Designing a nanobody against a DUF2384 domain-containing protein

The target is a DUF2384 domain-containing protein from Bacillota, and the sequence used here may be just one domain of it. Its binding site combines part of a helix, strand segments and the adjoining loops.

Target sequence: MNNEELKHKIHSMASSTLTEEIYISPVGLLMKIGVLSAKDYEDWRCGRVPYLEKVCKANLRKLSFIMKELRAYALENQLKPSWTAYNRWGVKGKKIPLRFSKSGDALIEKAYATHYVANTANNVR

Starting nanobody sequence: QWQLVESGGGLVQAGGSLRLSCTASGFTVSTHIMGWYRQTAGNEREWVAFILPNGGELYADSVEGRFTISRDNAKNTVYLQMNSLKPEDTAVYYCAAVSKRRGRPGVELYWGQGTPVTVSS

Here is the predicted structure of the unmutated complex.
Amino acid sequence: MNNEELKHKIHSMASSTLTEEIYISPVGLLMKIGVLSAKDYEDWRCGRVPYLEKVCKANLRKLSFIMKELRAYALENQLKPSWTAYNRWGVKGKKIPLRFSKSGDALIEKAYATHYVANTANNVR
Amino acid sequence: QWQLVESGGGLVQAGGSLRLSCTASGFTVSTHIMGWYRQTAGNEREWVAFILPNGGELYADSVEGRFTISRDNAKNTVYLQMNSLKPEDTAVYYCAAVSKRRGRPGVELYWGQGTPVTVSS
């Protein structure tokens, strides 16, 4: 899949996510486009792998492109960025942060942990 | 049918703290995105915070570091702990629950009646 096809797929899957949810997560997008399997996600959340990128089915250049395009989509659609903590599952009483990237670079880690929230109020009651 | 009941609003001095509560009935809070919005006169409701079913917490930039959302599943209740309050935080605060639309795309938000918060300088 070339970069133009991948860009289109990213924007399509992000738009599809917003029809079912009120936010987009980078990790959720990676699963939706087939770069991250549900099993590998669970292994990462349980601390069985050292960082998320190790189990992604894309090289680091492609992962960087995906993150950049998601950020561009979010800006185009006026989504609100919000950082959230990702902690290891199955550990009682202690929060052990998970690692996303091979490098551990603070900006890359922040990018993976940034969710994009729709600021939509729809009063049905 | 779904109901959301907020409580805990009031008048507080700048720099003070307040804890809002939202008790749900008709559904389980842990299976839905739950959150808080706020509204000032003449403006649209502004997103403040969400708590996700998996426990993830999302905050608007204006409140991050000062507000904490939490959930007590046994009481079917969501909380908003508001610290270091500023006059700009003055608003009516609404609890919200996110649901998928039945048979069509999109989401719906269900709202409580709101609880007013006034922060005086």

On the target, the site covers helical Leu18 to Glu20, the loop from Glu21 to Tyr23, a strand from Lys80 to Trp83 followed by Thr84, strand residues His115 and Val117, and the loop from Ala118 to Asn122. All structures and outcomes described here are computed predictions rather than laboratory measurements.

Each round makes one replacement in the nanobody, whose binding loops are CDR1, CDR2 and CDR3, and compares it with the working design, the best version so far.

Q: Round 1 removes a hydroxyl from CDR3 with p.Tyr110Phe. Does it matter?

A: The replacement is predicted to be tolerated, and the working design stays as it is. Neither ring keeps a steady contact with the target, so the hydroxyl probably contributes little there.

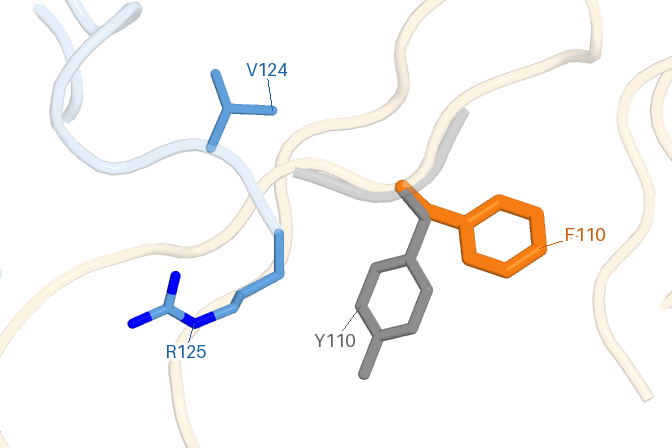
The p.Tyr110Phe replacement, with the old side chain in gray, the new one in orange, and target Val124 and Arg125 in blue. These views use one predicted model apiece and draw its polar contacts as dashes; the text counts only contacts that most of the models share.

Q: What comes of p.Lys100Arg, which keeps a positive charge in CDR3, in round 2?

A: Predicted affinity is about the same, so lysine stays. Lysine only grazes target Glu20, whereas arginine rests against it. A positive group suits an acidic neighbour, but both residues supply one, and the closer contact brings no evident benefit.

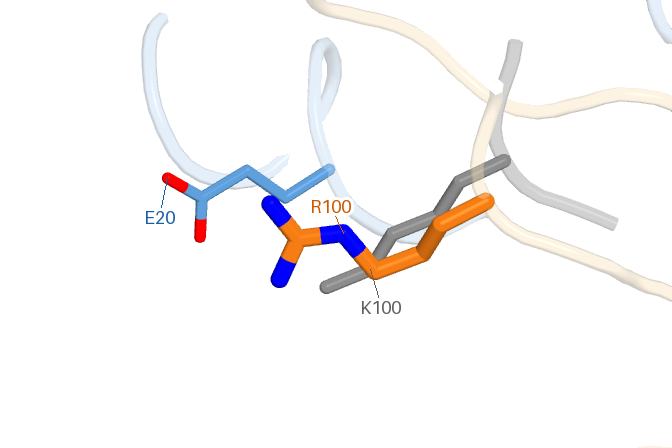
The p.Lys100Arg replacement beside target Glu20.

Q: Round 3 enlarges a hydrophobic CDR3 residue with p.Leu109Trp. How does the design fare?

A: The modelled interaction gets weaker, and leucine is retained. Leucine lies against target Ile22, a pairing of two nonpolar side chains. With tryptophan the complex cannot be modelled reliably, so crowding by the large ring is only a possible explanation.

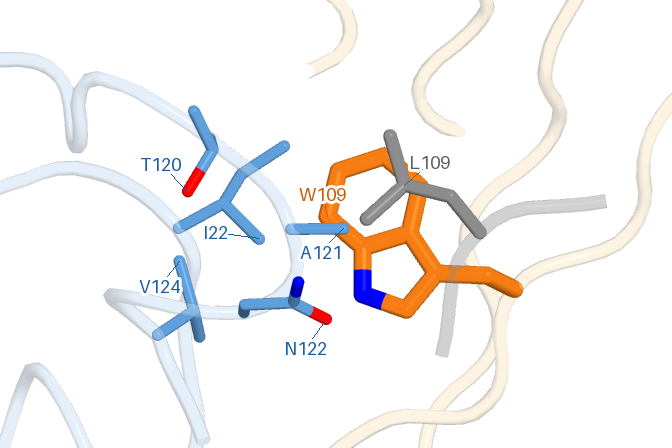
The p.Leu109Trp replacement with target Ile22, Thr120, Ala121 and Asn122.

Q: In round 4, p.Leu58Ile changes shape but not size in CDR2. What follows?

A: This is expected to hurt, and it is set aside. Leucine fits against target Ser82, Thr84 and His115, while the isoleucine variant has no dependable modelled placement. Branching nearer the backbone may suit this surface less well.

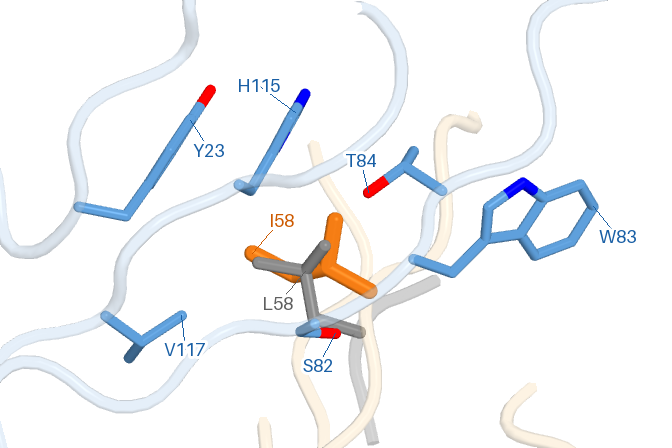
The p.Leu58Ile replacement with target Ser82, Trp83, Thr84 and His115.

Q: Round 5 puts proline into CDR2 with p.Glu57Pro. What is the effect?

A: Predicted affinity increases, and Pro57 joins the working design. Both glutamate and proline hydrogen-bond to target Thr84 through their backbone, so that link does not need the acidic side chain. Binder framework residue Tyr37 also gains a contact with target Ala121. Proline restricts backbone motion and may hold the loop in a suitable shape.

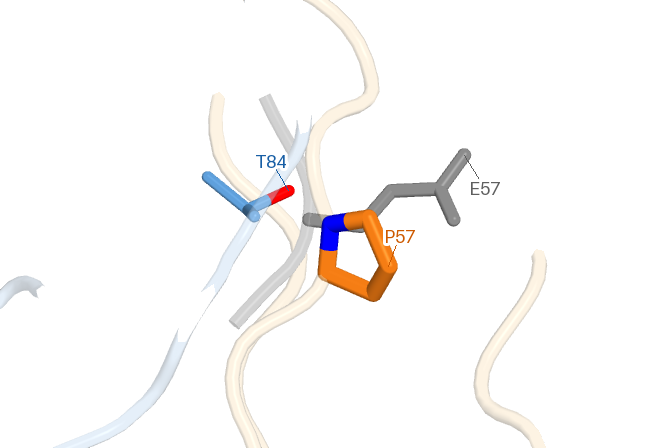
The p.Glu57Pro replacement next to target Thr84.

Q: How does CDR3 respond in round 6 to p.Val107Thr, which trades a methyl for a hydroxyl?

A: The replacement is predicted to weaken binding, so valine remains. Both residues lean on target Glu21, but binder Tyr37 loses its contact with target Ala121. Since the two shapes are similar, the position seems to prefer a nonpolar surface, perhaps to meet the carbon stem of the glutamate.

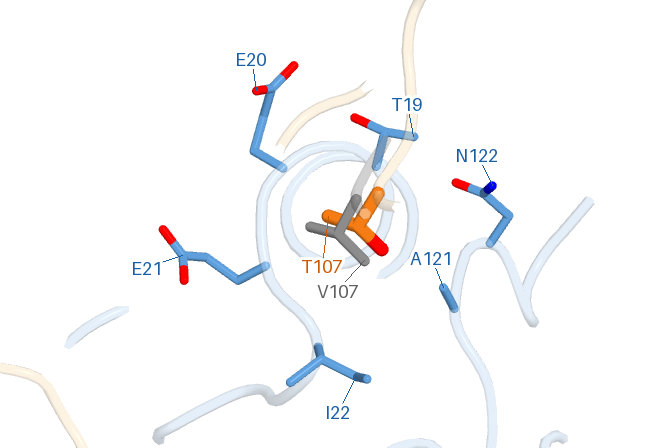
The p.Val107Thr replacement with target Thr19 to Ile22, Ala121 and Asn122.

Q: Round 7 brings a smaller, polar residue to CDR1 with p.Ile33Thr. What happens?

A: The modelled interaction gets much stronger, and Thr33 is carried forward. Isoleucine presses on target Tyr23, whereas threonine lightly brushes target Glu21, Ile22 and Tyr23. Binder Pro105 now meets target Thr19 and binder Val107 reaches target Glu20, although binder Tyr37 parts from target Ala121. Less bulk here may let CDR3 settle against the helix.

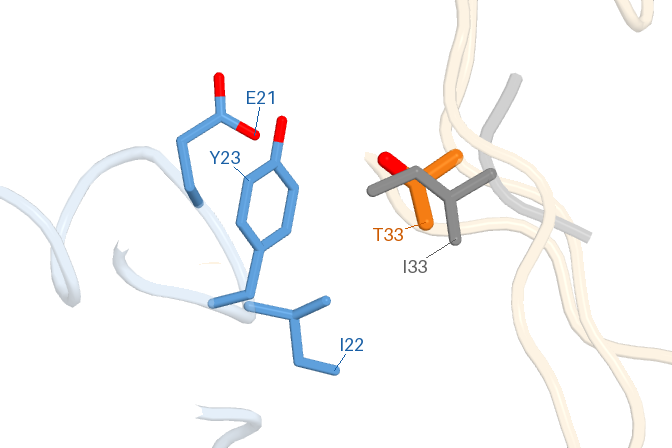
The p.Ile33Thr replacement with target Glu21, Ile22 and Tyr23.

Q: What does p.Pro105Arg, a long charged side chain in CDR3, do in round 8?

A: It is predicted to be tolerated without gain, and proline is kept. Either residue sits against target Thr19, which suggests that this contact demands no particular chemistry.

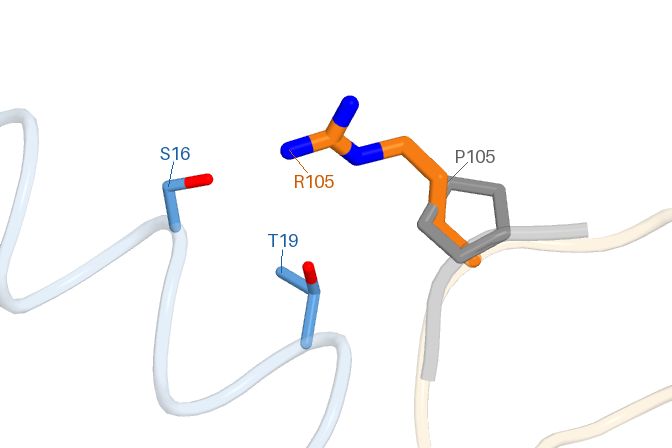
The p.Pro105Arg replacement near target Ser16 and Thr19.

Q: Round 9 places arginine at another CDR3 position with p.Ser99Arg. How does that compare?

A: This is predicted to be advantageous, and Arg99 enters the working design. Neither serine nor arginine touches the target consistently, and binder Pro105 loses its contact with target Thr19. The contacts do not explain the gain, though longer-range attraction to the target's glutamates or a change in loop shape could contribute.

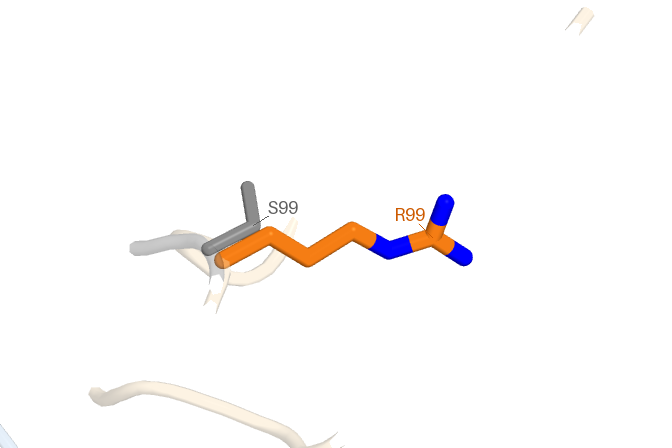
The p.Ser99Arg replacement, with no target residue close enough to be drawn.

Q: Round 10 adds a methyl group to CDR3 with p.Gly106Ala. What is the result?

A: The modelled interaction is essentially unchanged, so glycine stays. Glycine just skims target Thr19 and alanine makes fuller contact with it. There appears to be room for a methyl, but little reward for it.

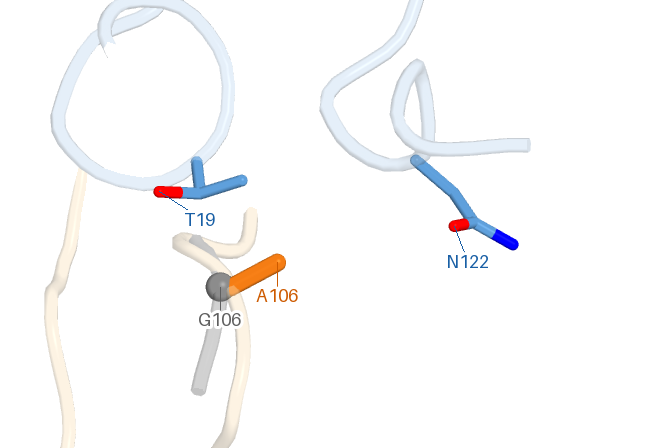
The p.Gly106Ala replacement with target Thr19 and Asn122.

Q: In round 11, p.Pro105Arg returns, now with binder Arg99 present. How does it fare in this setting?

A: Once again predicted affinity hardly moves, and proline remains. This time neither residue holds a lasting contact with the target, consistent with a minor role for the position.

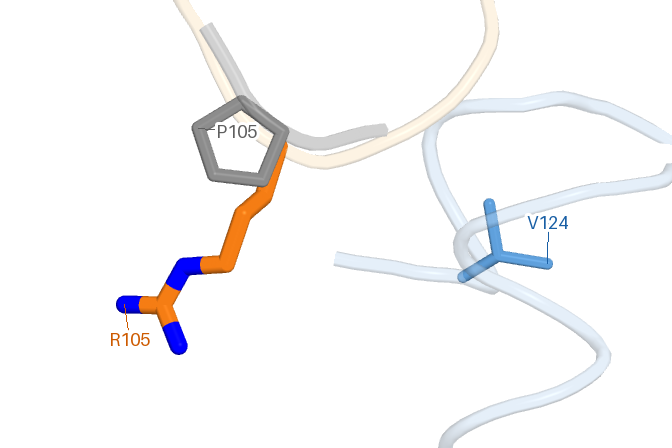
The p.Pro105Arg replacement near target Val124.

Q: Round 12 introduces a polar ring into CDR1 with p.Thr33His. What does it do?

A: It is predicted to be very damaging and is not adopted. In the current working design, binder Thr33 hydrogen-bonds to target Glu21. Histidine gives up that bond and lies against target Tyr23 instead. Binder Leu109 also loses target Ile22, while binder Trp47 gains target Ser82. Both isoleucine and histidine bear on target Tyr23 and fare far worse than threonine, suggesting that bulk here disturbs the fit.

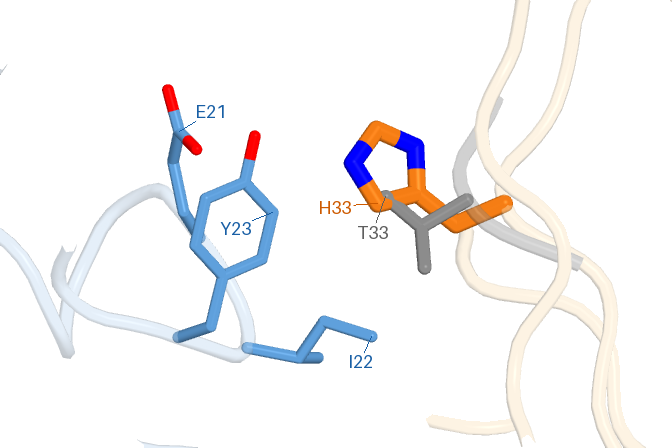
The p.Thr33His replacement with target Glu21, Ile22 and Tyr23.

Q: What happens when round 13 puts histidine into CDR3 with p.Val107His?

A: Predicted affinity decreases sharply, and valine keeps its place. Valine rests on target Glu20 and Glu21. Histidine keeps the former contact, loses the latter, and forms hydrogen bonds to the backbone of target Thr19 and Glu20, including a backbone-to-backbone link with Thr19. Polar groups must shed water to make such bonds, which may be why they fail to make up for valine's nonpolar fit.

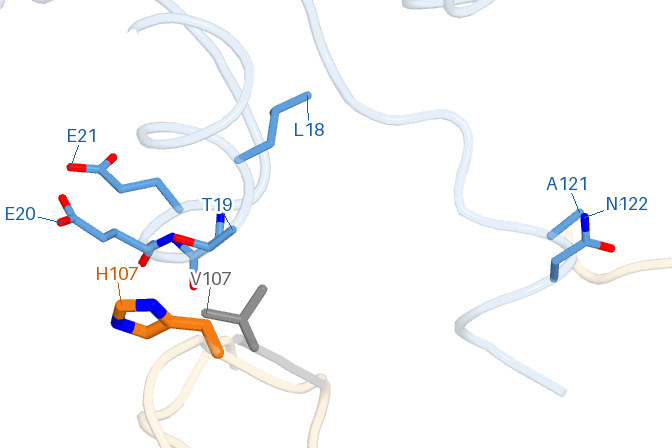
The p.Val107His replacement with target Leu18 to Glu21, Ala121 and Asn122.

Q: Round 14 exchanges one hydrophobic CDR2 residue for another with p.Leu52Met. Does the difference count?

A: The change is expected to hurt badly, so leucine is retained. Leucine nestles against target Tyr23, but the methionine variant yields no trustworthy arrangement to inspect. A branched side chain may suit the ring better than a longer, more flexible one, though the cause is uncertain.

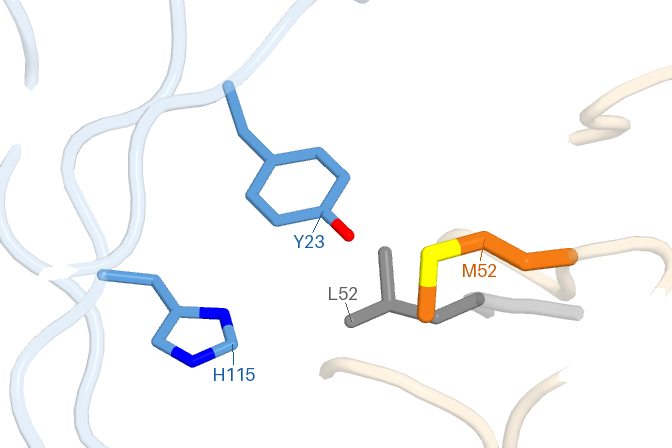
The p.Leu52Met replacement with target Tyr23 and His115.

Q: In round 15, p.Gly106Tyr adds an aromatic ring to CDR3. How does the design respond?

A: The modelled interaction gets weaker, and glycine is kept. Like glycine, tyrosine only brushes target Thr19, and it adds a faint touch on target Asn123. Binder Lys100 gains contact with target Glu20. These contacts do not account for the loss, but since alanine is tolerated, the loop may simply accommodate a large residue poorly.

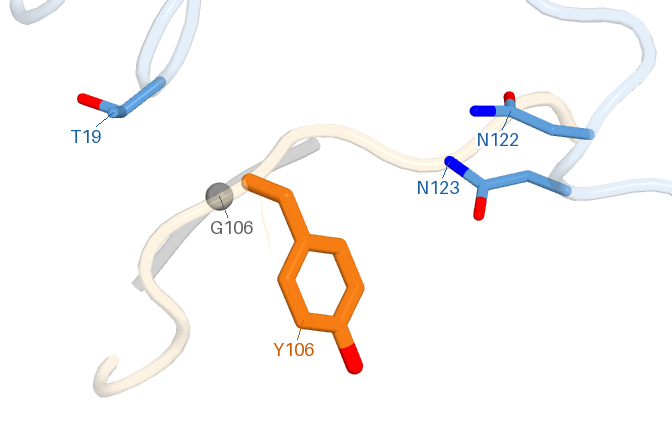
The p.Gly106Tyr replacement with target Thr19, Asn122 and Asn123.

The best design overall carries p.Ile33Thr, p.Glu57Pro and p.Ser99Arg. It is predicted to bind far more strongly than the starting nanobody, and its interface is modelled with confidence.

Final nanobody sequence: QWQLVESGGGLVQAGGSLRLSCTASGFTVSTHTMGWYRQTAGNEREWVAFILPNGGPLYADSVEGRFTISRDNAKNTVYLQMNSLKPEDTAVYYCAAVRKRRGRPGVELYWGQGTPVTVSS

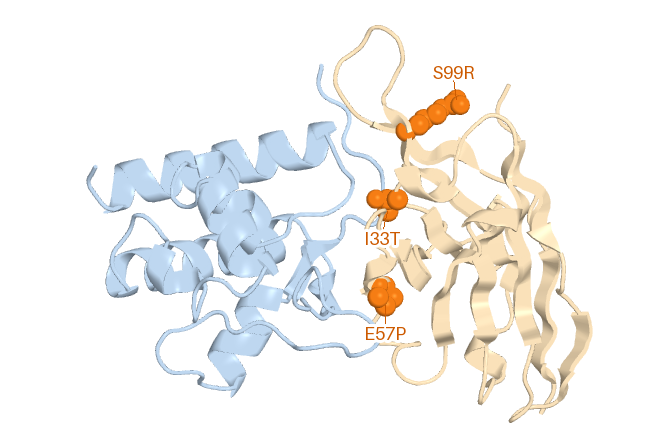
The whole final complex, with the target in pale blue, the binder in pale orange, and side chains that differ from the start as orange spheres.

Against this target, the predictions favor a closely fitted hydrophobic surface. Binder Phe50, Val98 and Leu109 gather on target Ile22, binder Leu52 meets target Tyr23, and binder Leu58 covers target Ser82, Thr84 and His115. Binder Pro57 and Tyr59 use their backbones to hydrogen-bond to target Thr84 and Ser82, respectively. The binder's framework, untested here, also takes part: its Trp47 lies on target Lys80 and Val117, and its Tyr37, Arg45 and Trp47 hydrogen-bond to target Asn119.

On the binder, the predictions favor a small hydrogen-bonding threonine at 33 facing target Glu21, a compact nonpolar valine at 107, proline at 57, and arginine at 99 despite its lack of steady contact. Positions 100, 105 and 110 accept the replacements tried. The predictions argue against bulk at 33 or 106, against polar residues at 107, and against assuming that another hydrophobic residue can stand in for leucine at 52, 58 or 109.